Nanobody variants against bacterial ribonuclease HII

The target was ribonuclease HII from bacteria.

Target sequence: MKKIIDIHEKLLYENELKEQGYKLIAGVDEVGRGPLAGPVVCAAVVMPLDDKLLIDGVDDSKKVSEKKRKILAEEIKKRAVSYKICQVEADEIDELNILNATIKCMQEAVKGLEHCDSVIVDAVKTEFCVPSLSVIKGDAKSYNVGAASIIAKVYRDTLMENYALEYPEYGFEKHKGYGTKAHIDAIKKYGPCPIHRKTFIKNFV

Starting nanobody (VHH), with each chain numbered sequentially as shown: QLQLVESGGGLVQAGGSMRLSCAASRNVELPPMGWHRQAPGKQRELVAKIYDTITSYADSVKGRFTISRDNTKNTVYLQMNSLKVEDTAVYYCAAVDSDDNRLYWGQGTQVTVSS

Predicted starting complex, target first:
Amino acid sequence: MKKIIDIHEKLLYENELKEQGYKLIAGVDEVGRGPLAGPVVCAAVVMPLDDKLLIDGVDDSKKVSEKKRKILAEEIKKRAVSYKICQVEADEIDELNILNATIKCMQEAVKGLEHCDSVIVDAVKTEFCVPSLSVIKGDAKSYNVGAASIIAKVYRDTLMENYALEYPEYGFEKHKGYGTKAHIDAIKKYGPCPIHRKTFIKNFV
Amino acid sequence: QLQLVESGGGLVQAGGSMRLSCAASRNVELPPMGWHRQAPGKQRELVAKIYDTITSYADSVKGRFTISRDNTKNTVYLQMNSLKVEDTAVYYCAAVDSDDNRLYWGQGTQVTVSS
Repeated sequence: MKKIIDIHEKLLYENELKEQGYKLIAGVDEVGRGPLAGPVVCAAVVMPLDDKLLIDGVDDSKKVSEKKRKILAEEIKKRAVSYKICQVEADEIDELNILNATIKCMQEAVKGLEHCDSVIVDAVKTEFCVPSLSVIKGDAKSYNVGAASIIAKVYRDTLMENYALEYPEYGFEKHKGYGTKAHIDAIKKYGPCPIHRKTFIKNFV
Repeated sequence: QLQLVESGGGLVQAGGSMRLSCAASRNVELPPMGWHRQAPGKQRELVAKIYDTITSYADSVKGRFTISRDNTKNTVYLQMNSLKVEDTAVYYCAAVDSDDNRLYWGQGTQVTVSS
């Protein structure tokens, strides 16, 4: 049973900020907190909110194939008023821990936006250089957070596919660095590679 | 399934040049691709890779080898200049197909550099 979601239901938080006088609202989300390898990636994006400029399919990302997600990511980047993608590498994740690395990544993405006066962020509570609203399940509930989640996901998946060329032993093309059985077995067999998060994998061998 | 066909290998004198080609069976939206090589008794090693317009190279080949792509022909090239005997290996094309999340390999092409 499929529910058709009105995209205007995803604008509730954007509209609340607009009522407070904000005009250039960024959505912020991360991908890659859980993987055993590769960076955490954060995106911040300011989407135009005029009805004629809304992108269908941002509100239904769970049903989007990997190929369609790539198409959406390009459309989001073309229509965005401003966007920024940042990443924090495995070595720095080991130094900071994953929570602090994610917060740093999100803050840098927002700071790097050219045009932004407020932020909606997925679940993380932290301060930004502009006022912010933290929304649990923000990628499902906010159009701008959903747009950020899509471009961050496509960006990180592409990075991991490129790493599969460099380190073909681990299956990064399939699991994108997440801790599948195949990934853990490869770490035990070949040892870690340079993009493995040493603090995440220390208990596997 | 994606198929990769290498060509262009053979025998060359040290100091010479050679160009390898890798034709992919699917068009226009070439996946991230690279070249590996394996010398006798050695482990396979990455030589060069390209995704989008970004290239990178192993230190041993920097300045001598150039990877490039022709999207109209679904083909990736490895231009090898100033070849050394140490470049003697079987060269393999590799590609990631994001449609099925798989890493594909070509059959390999022999490059032999004689002194």

Nothing was assayed, and all structures and effects on binding were computed predictions.

Step 1. Val96 to Lys with Arg102 to Asp was evaluated for its effect on binding, and the prediction was strongly unfavorable relative to the starting design, which served as the reference. In the binder's CDR3 loop, Val96 had rested against target Glu161, Leu165 and Glu173, while Arg102 only grazed target Glu173 and Lys174. The variant could not be placed reliably on the target. Although the new charges looked complementary, a long, charged lysine may have been a poor substitute for compact nonpolar packing.

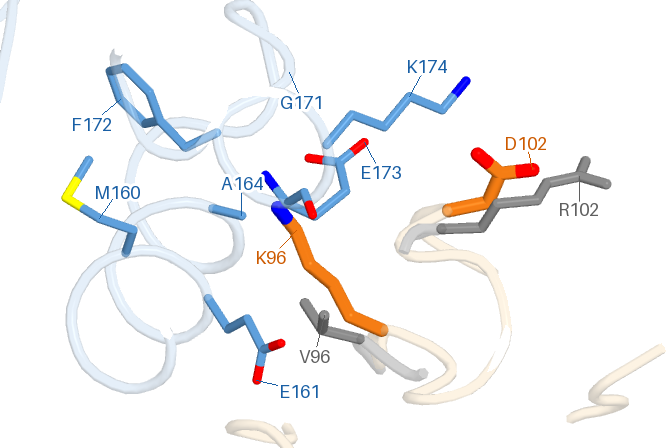
Val96 to Lys and Arg102 to Asp overlaid on the reference pose, with old side chains gray, new ones orange and target residues, including Glu161, Glu173 and Lys174, blue. Only one of the repeated predictions is pictured each time, with dashes for its possible hydrogen bonds; the text counts only contacts that most of the models share.

Step 2. With Ala94 to Gly and Ala95 to Asp, interaction with the target was predicted to be heavily disfavored, and the reference was kept. Both alanines, at the base of CDR3, had lain at the very edge of contact with target Leu165. No dependable binding mode emerged. Such faint contacts explained little, although added flexibility and a charge at the loop's base might have disturbed its shape.

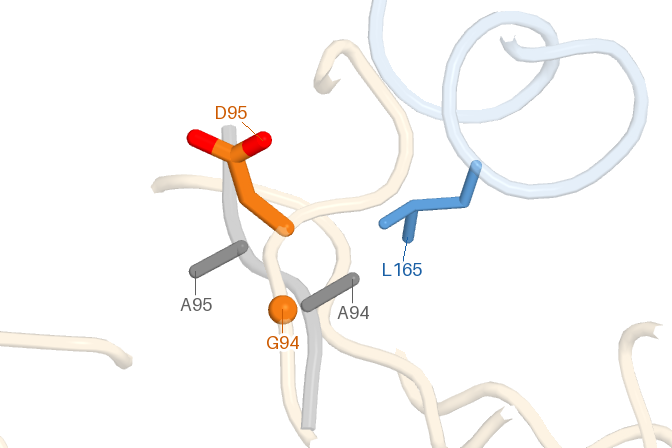
Ala94 to Gly and Ala95 to Asp overlaid on the reference pose beside target Leu165.

Step 3. The binder bearing Val96 to Asn, Ser98 to Tyr and Leu103 to Lys was predicted to hold the target far less well than the reference. Val96 had covered target Leu165 and nearby glutamates, Ser98 had hydrogen-bonded to target Lys70, and Leu103 had leaned on target Pro168 and Glu173. The variant's position was uncertain. Making two nonpolar residues polar and enlarging a small one could each have contributed.

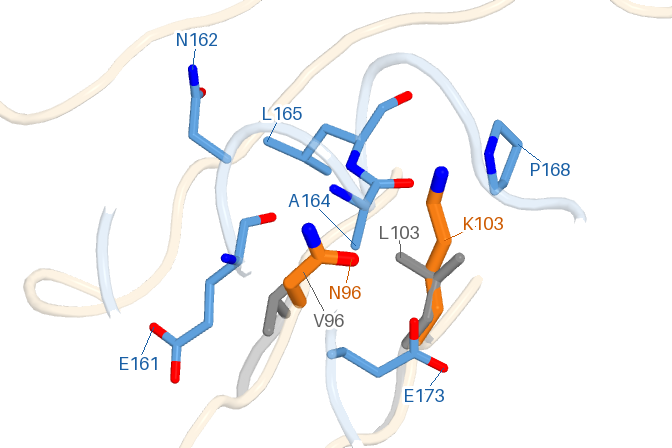
Val96 to Asn and Leu103 to Lys on the reference pose, with target Glu161, Leu165, Pro168 and Glu173.

Step 4. The computed effect of Pro32 to Leu with Asn101 to Ser on binding was strongly negative. Pro32 in CDR1 had sat against target Glu161 and Leu165, while Asn101 in CDR3 had lain along target Lys174 and hydrogen-bonded to target Lys176. No trustworthy complex was obtained. Leucine is bulkier than proline and lacks its backbone constraint, and serine may have been too short to reach asparagine's partners.

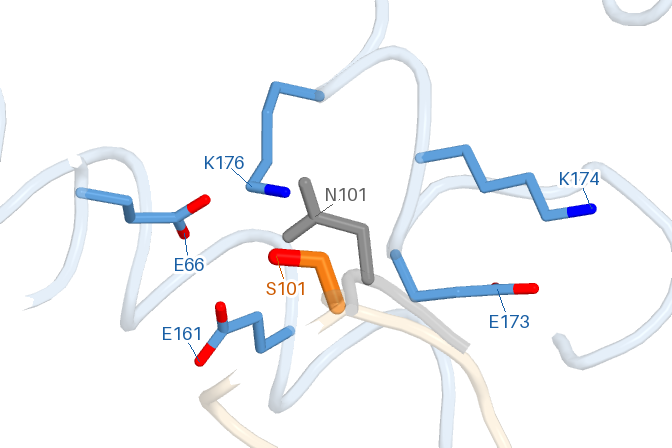
Asn101 to Ser on the reference pose, near target Glu66, Lys174 and Lys176.

Step 5. Pro31 to Asp with Ser98 to Asn merited a look, as it improved predicted binding. Neither residue at CDR1 position 31 made a stable target contact. Asn98 gave up the serine's hydrogen bond to target Lys70 and merely brushed target Glu66, Lys70 and Glu161, while binder Lys49 lost its packing against target Asn162. The contacts therefore did not explain the gain. Both mutations were carried into the new reference.

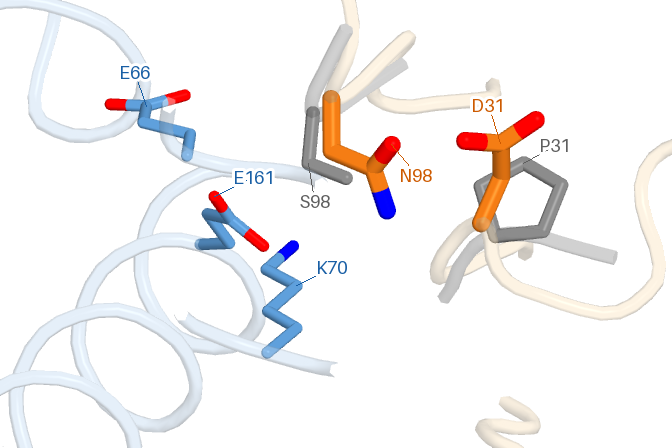
Pro31 to Asp and Ser98 to Asn, with target Glu66, Lys70 and Glu161.

Step 6. For Gly34 to Lys with Asn101 to Pro, the predicted outcome was a large loss of affinity. Gly34 in CDR1 had just reached target Leu165, and in this reference Asn101 hydrogen-bonded to target Glu66 and Lys176 while resting on Lys174. The variant had no well-defined placement. There may have been no room for lysine at position 34, and a proline side chain cannot supply asparagine's hydrogen bonds.

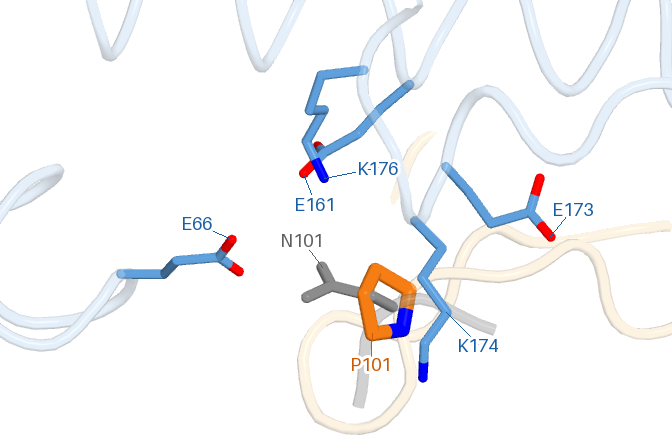
Asn101 to Pro overlaid on the reference pose, with target Glu66, Lys174 and Lys176.

Step 7. Pro32 to Ile, Arg102 to Asn and Leu103 to Arg were evaluated together, and the computed verdict on binding was strongly unfavorable. Pro32 had fitted against Glu161, Asn162 and Leu165 of a target helix, and Leu103 against target Pro168 and Glu173, whereas Arg102 only skimmed that glutamate. New contacts could not be assigned with confidence. Disturbed packing at positions 32 and 103 was a plausible cause, but neither was changed alone.

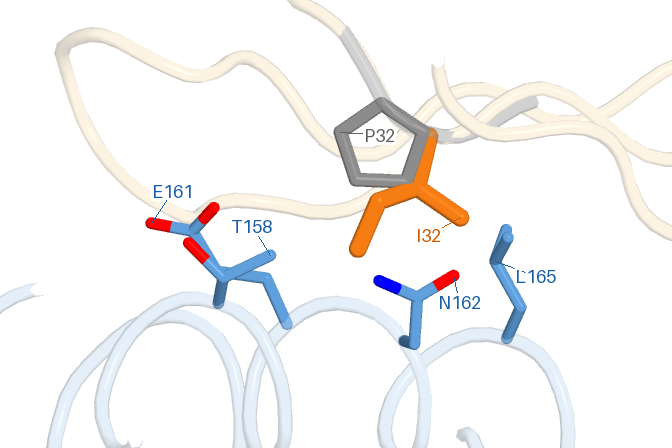
Pro32 to Ile on the reference pose, facing target Glu161, Asn162 and Leu165.

Step 8. With Met33 to Val and Gly34 to Trp, the modelled interaction was much less favored than in the reference. Both CDR1 residues had made only marginal contact with target Leu165, and the variant found no reliable orientation. Tryptophan, like the lysine in step 6, put a large side chain where there had been none, which suggested crowding, although the change at position 33 could also have mattered.

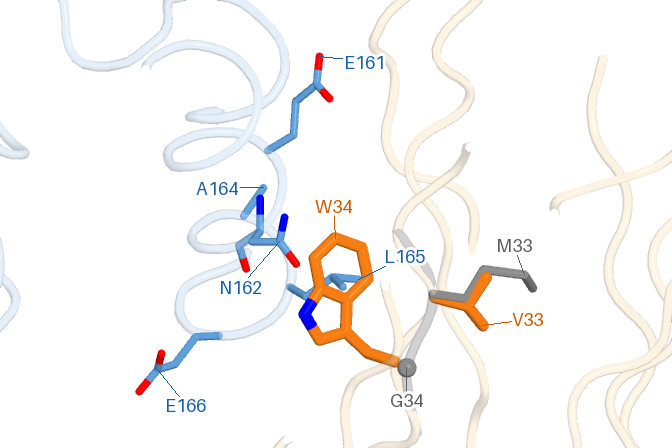
Met33 to Val and Gly34 to Trp on the reference pose, with target Asn162, Leu165 and Glu166.

Step 9. The binder carrying Ala95 to Leu, Asn98 to Glu and Arg102 to Tyr was expected to bind far more weakly than the reference. All the replaced residues had touched the target only lightly, Ala95 at its Leu165, Asn98 at its Glu66, Lys70 and Glu161, and Arg102 at its Glu173. With no credible complex, the cause stayed open. Bulk at the loop's base and repulsion between Glu98 and the target's glutamates were both possible.

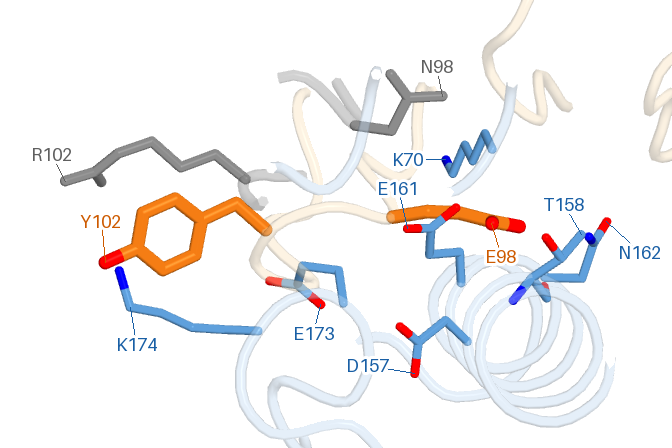
Asn98 to Glu and Arg102 to Tyr on the reference pose, with target Lys70, Glu161 and Glu173.

Step 10. The effect of Gly34 to Pro with Leu103 to Lys on predicted binding was sharply negative. Gly34 had bordered target Leu165, and Leu103 had covered target Pro168 and Glu173. The variant's arrangement on the target was unresolved. Proline may have strained the backbone, and, as in steps 3 and 7, a positive charge at position 103 brought no evident benefit despite the nearby glutamate.

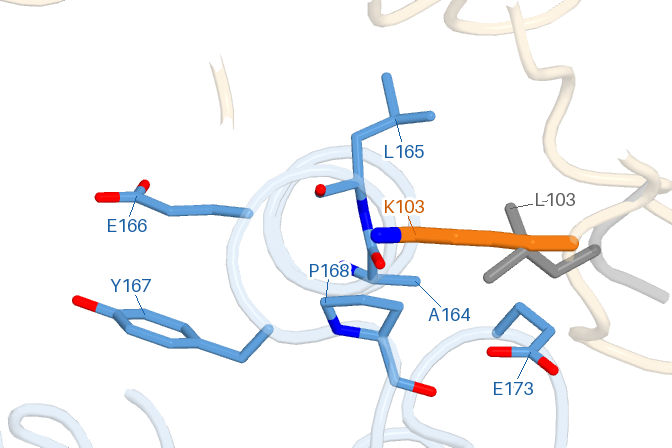
Leu103 to Lys overlaid on the reference pose, beside target Leu165, Pro168 and Glu173.

Step 11. Asp97 to Leu with Asn98 to Ser deserved attention, as it greatly strengthened predicted binding. Where Asn98 had made glancing contacts, the restored serine hydrogen-bonded to target Lys70 and Glu161, a pairing suited to a hydroxyl that can both accept and donate. Binder position 97 had no persistent target contact before or after. Since the starting design also had Ser98 but lacked the bond to Glu161, the surrounding loops may now have presented it better. This variant became the reference.

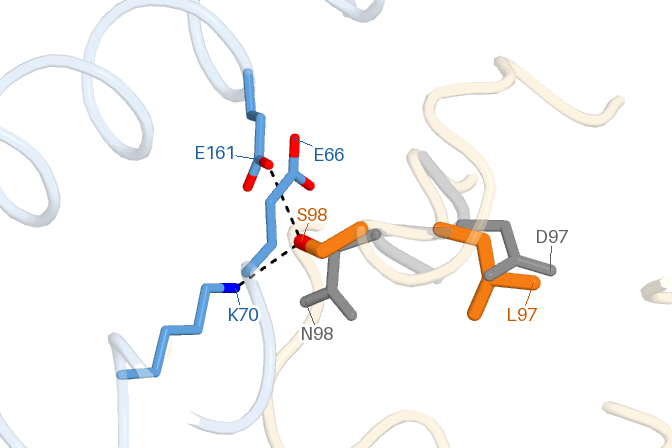
Asp97 to Leu and Asn98 to Ser, with target Glu66, Lys70 and Glu161.

Step 12. For Asp31 to Glu with Ser98 to Phe, the prediction was a large drop in affinity. In the new reference Asp31 lay just within reach of target Lys70, and Ser98 bridged that lysine and target Glu161. The variant could not be positioned with any certainty. Phenylalanine has no hydroxyl to keep those hydrogen bonds, and its ring probably fitted poorly between charged side chains.

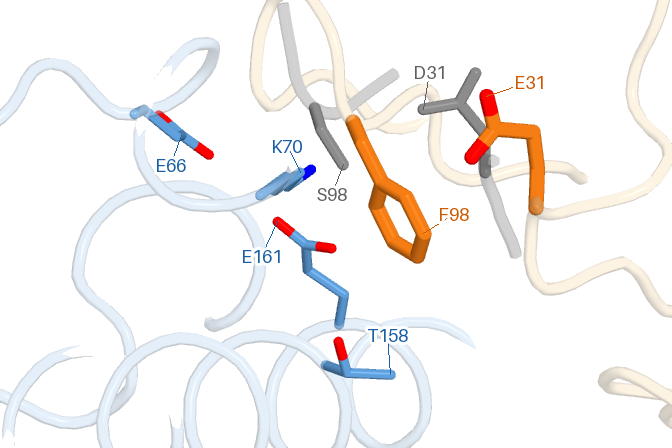
Asp31 to Glu and Ser98 to Phe, near target Glu66, Lys70 and Glu161.

Step 13. Met33 to Trp, Ala94 to Ile and Val96 to Asn were assessed together, and the binding prediction was strongly unfavorable. Trp33 only grazed target Leu165, as methionine had, while Ile94 now pressed against it. Asn96 lost the valine's packing on target Glu161, Leu165 and Glu173, keeping just a trace of contact with the last. Binder His36 gained contact with target Pro168, and binder Lys49 with target Asn162, but Pro32 left that asparagine and Ser98 lost its hydrogen bonds. The added contacts apparently could not offset these losses.

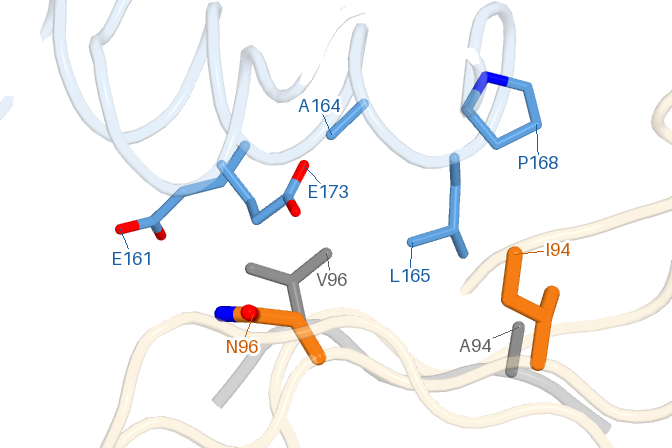
Ala94 to Ile and Val96 to Asn, with target Glu161, Leu165 and Glu173.

Step 14. With Pro32 to Leu and Asn101 to Ser, the pair from step 4 applied to the current reference, interaction was predicted to be strongly disfavored. Pro32 had nestled against target Glu161, Asn162 and Leu165, and Asn101 had engaged target Glu66, Lys174 and Lys176. Again no reliable complex resulted, so the intervening mutations had not made this pair tolerable.

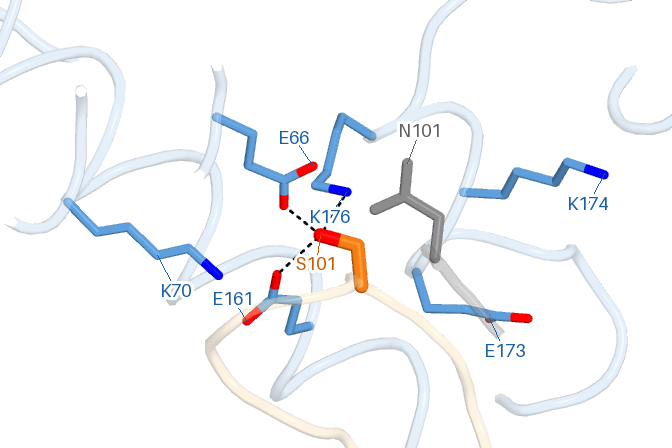
Asn101 to Ser, shown with target Glu66, Lys174 and Lys176.

Step 15. The binder bearing Asp31 to Glu and Asn101 to Gly was predicted to hold the target less well than the reference. The longer Glu31 turned a faint contact with target Lys70 into a salt bridge, but also approached the like charge of target Glu161. Gly101 lost the hydrogen bonds to target Glu66 and Lys176 and only skimmed target Glu173 and Lys174. These costs seemed to outweigh the salt bridge. The loss was milder than in step 12, suggesting that Glu31 alone did not account for that result.

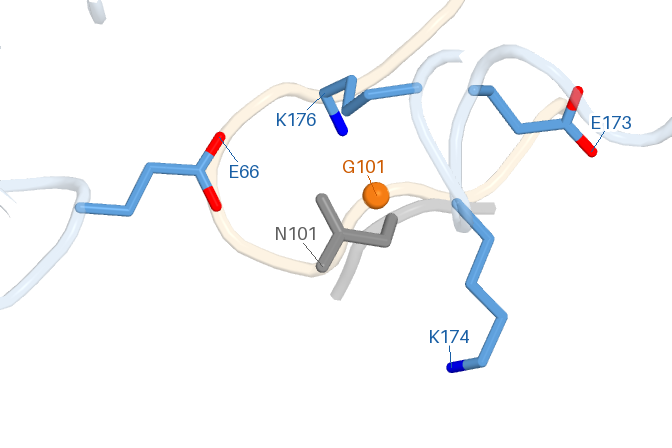
Asn101 to Gly, with target Glu66, Glu173, Lys174 and Lys176.

Step 16. The modelled effect of Val96 to Asn with Leu103 to Gln on binding was strongly negative. Together the original side chains had covered target Glu161, Leu165, Pro168 and Glu173, and without them no convincing binding mode was found. Because the amides were close in size to the residues they replaced, the result pointed to a need for nonpolar character at one or both positions.

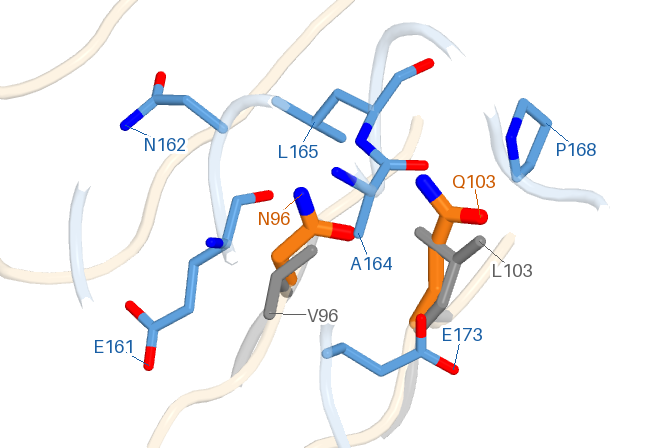
Val96 to Asn and Leu103 to Gln on the reference pose, with target Leu165, Pro168 and Glu173.

Step 17. The combination of Pro32 to Leu, Tyr51 to Arg and Val96 to Leu merited a look, as it severely impaired predicted binding. Pro32 and Val96 had shared target Glu161 and Leu165, while Tyr51 in CDR2 rested on target Thr158. The variant's contacts were too uncertain to read. Both leucines were nonpolar, so size and shape may also have mattered here, although Arg51 could have been responsible instead.

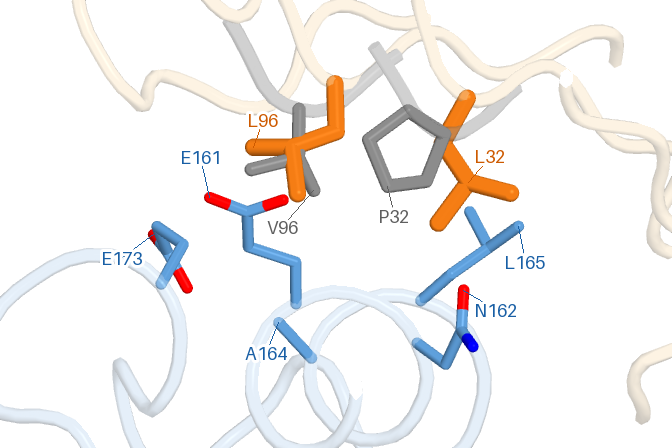
Pro32 to Leu and Val96 to Leu, with target Glu161, Asn162 and Leu165.

Step 18. For Tyr51 to His, Asn101 to Arg and Arg102 to Gln, the predicted outcome was a gain of affinity. His51 stayed on target Thr158 and added packing and a hydrogen bond with target Asn162. Arg101 lay against target Glu66 and Lys174, forming a salt bridge to the former and a hydrogen bond to the latter's backbone. Gln102 hydrogen-bonded to target Lys174, which arginine had only brushed. These additions apparently outweighed both the like charge now near target Lys176, formerly a hydrogen-bond partner, and the lost packing of Val96 on target Glu173. All three mutations were kept, with their separate contributions unknown.

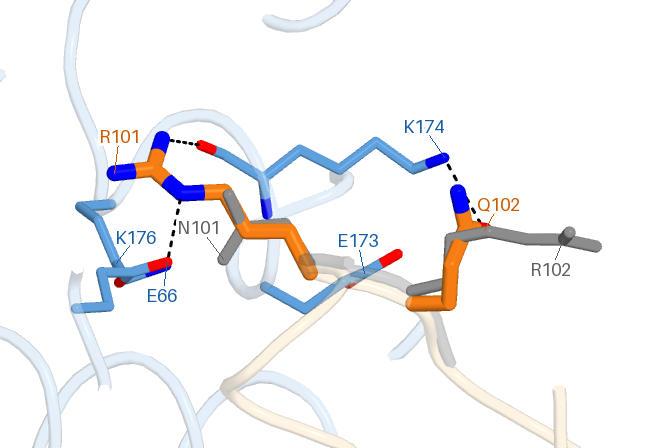
Asn101 to Arg and Arg102 to Gln, with target Glu66, Lys174 and Lys176.

The step 18 variant was the best overall, with a confidently modelled interface and far better predicted binding than the start. Its net mutations were Pro31 to Asp, Tyr51 to His, Asp97 to Leu, Asn101 to Arg and Arg102 to Gln.

Final sequence: QLQLVESGGGLVQAGGSMRLSCAASRNVELDPMGWHRQAPGKQRELVAKIHDTITSYADSVKGRFTISRDNTKNTVYLQMNSLKVEDTAVYYCAAVLSDDRQLYWGQGTQVTVSS

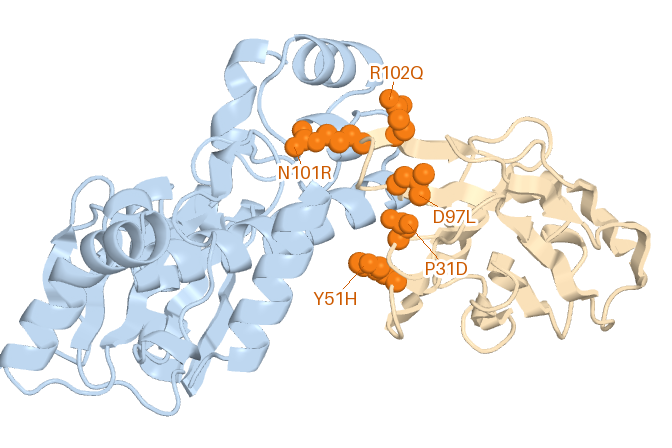
The whole final complex, with the target pale blue, the binder pale orange and side chains that differ from the start as orange spheres.

The predictions favored a binder that covered target Leu165, Pro168 and the neighboring side chains with closely fitting nonpolar residues, namely Pro32, Val96 and Leu103. Several positions that were never varied supported this patch: binder His36 hydrogen-bonded to the backbone of target Leu165, Trp105 rested on target Pro168, and Leu46 and Lys49 met target Glu166, the lysine through a salt bridge.

Around that patch, the predictions favored polar side chains of suitable reach: a small hydroxyl at binder position 98 for target Lys70 and Glu161, histidine at 51 for target Thr158 and Asn162, and arginine at 101 with glutamine at 102 for target Glu66 and Lys174. Binder Asp31 and Leu97 accompanied gains without a clear role in contact. Because mutations always came in groups, preferences at single positions remained inferences. On that basis, the changes to avoid in the binder were polar or charged residues at 96 and 103, larger aliphatic residues at 32, aromatic rings or glutamate at 98, serine, glycine or proline at 101, and replacement of the small Gly34, Ala94 and Ala95.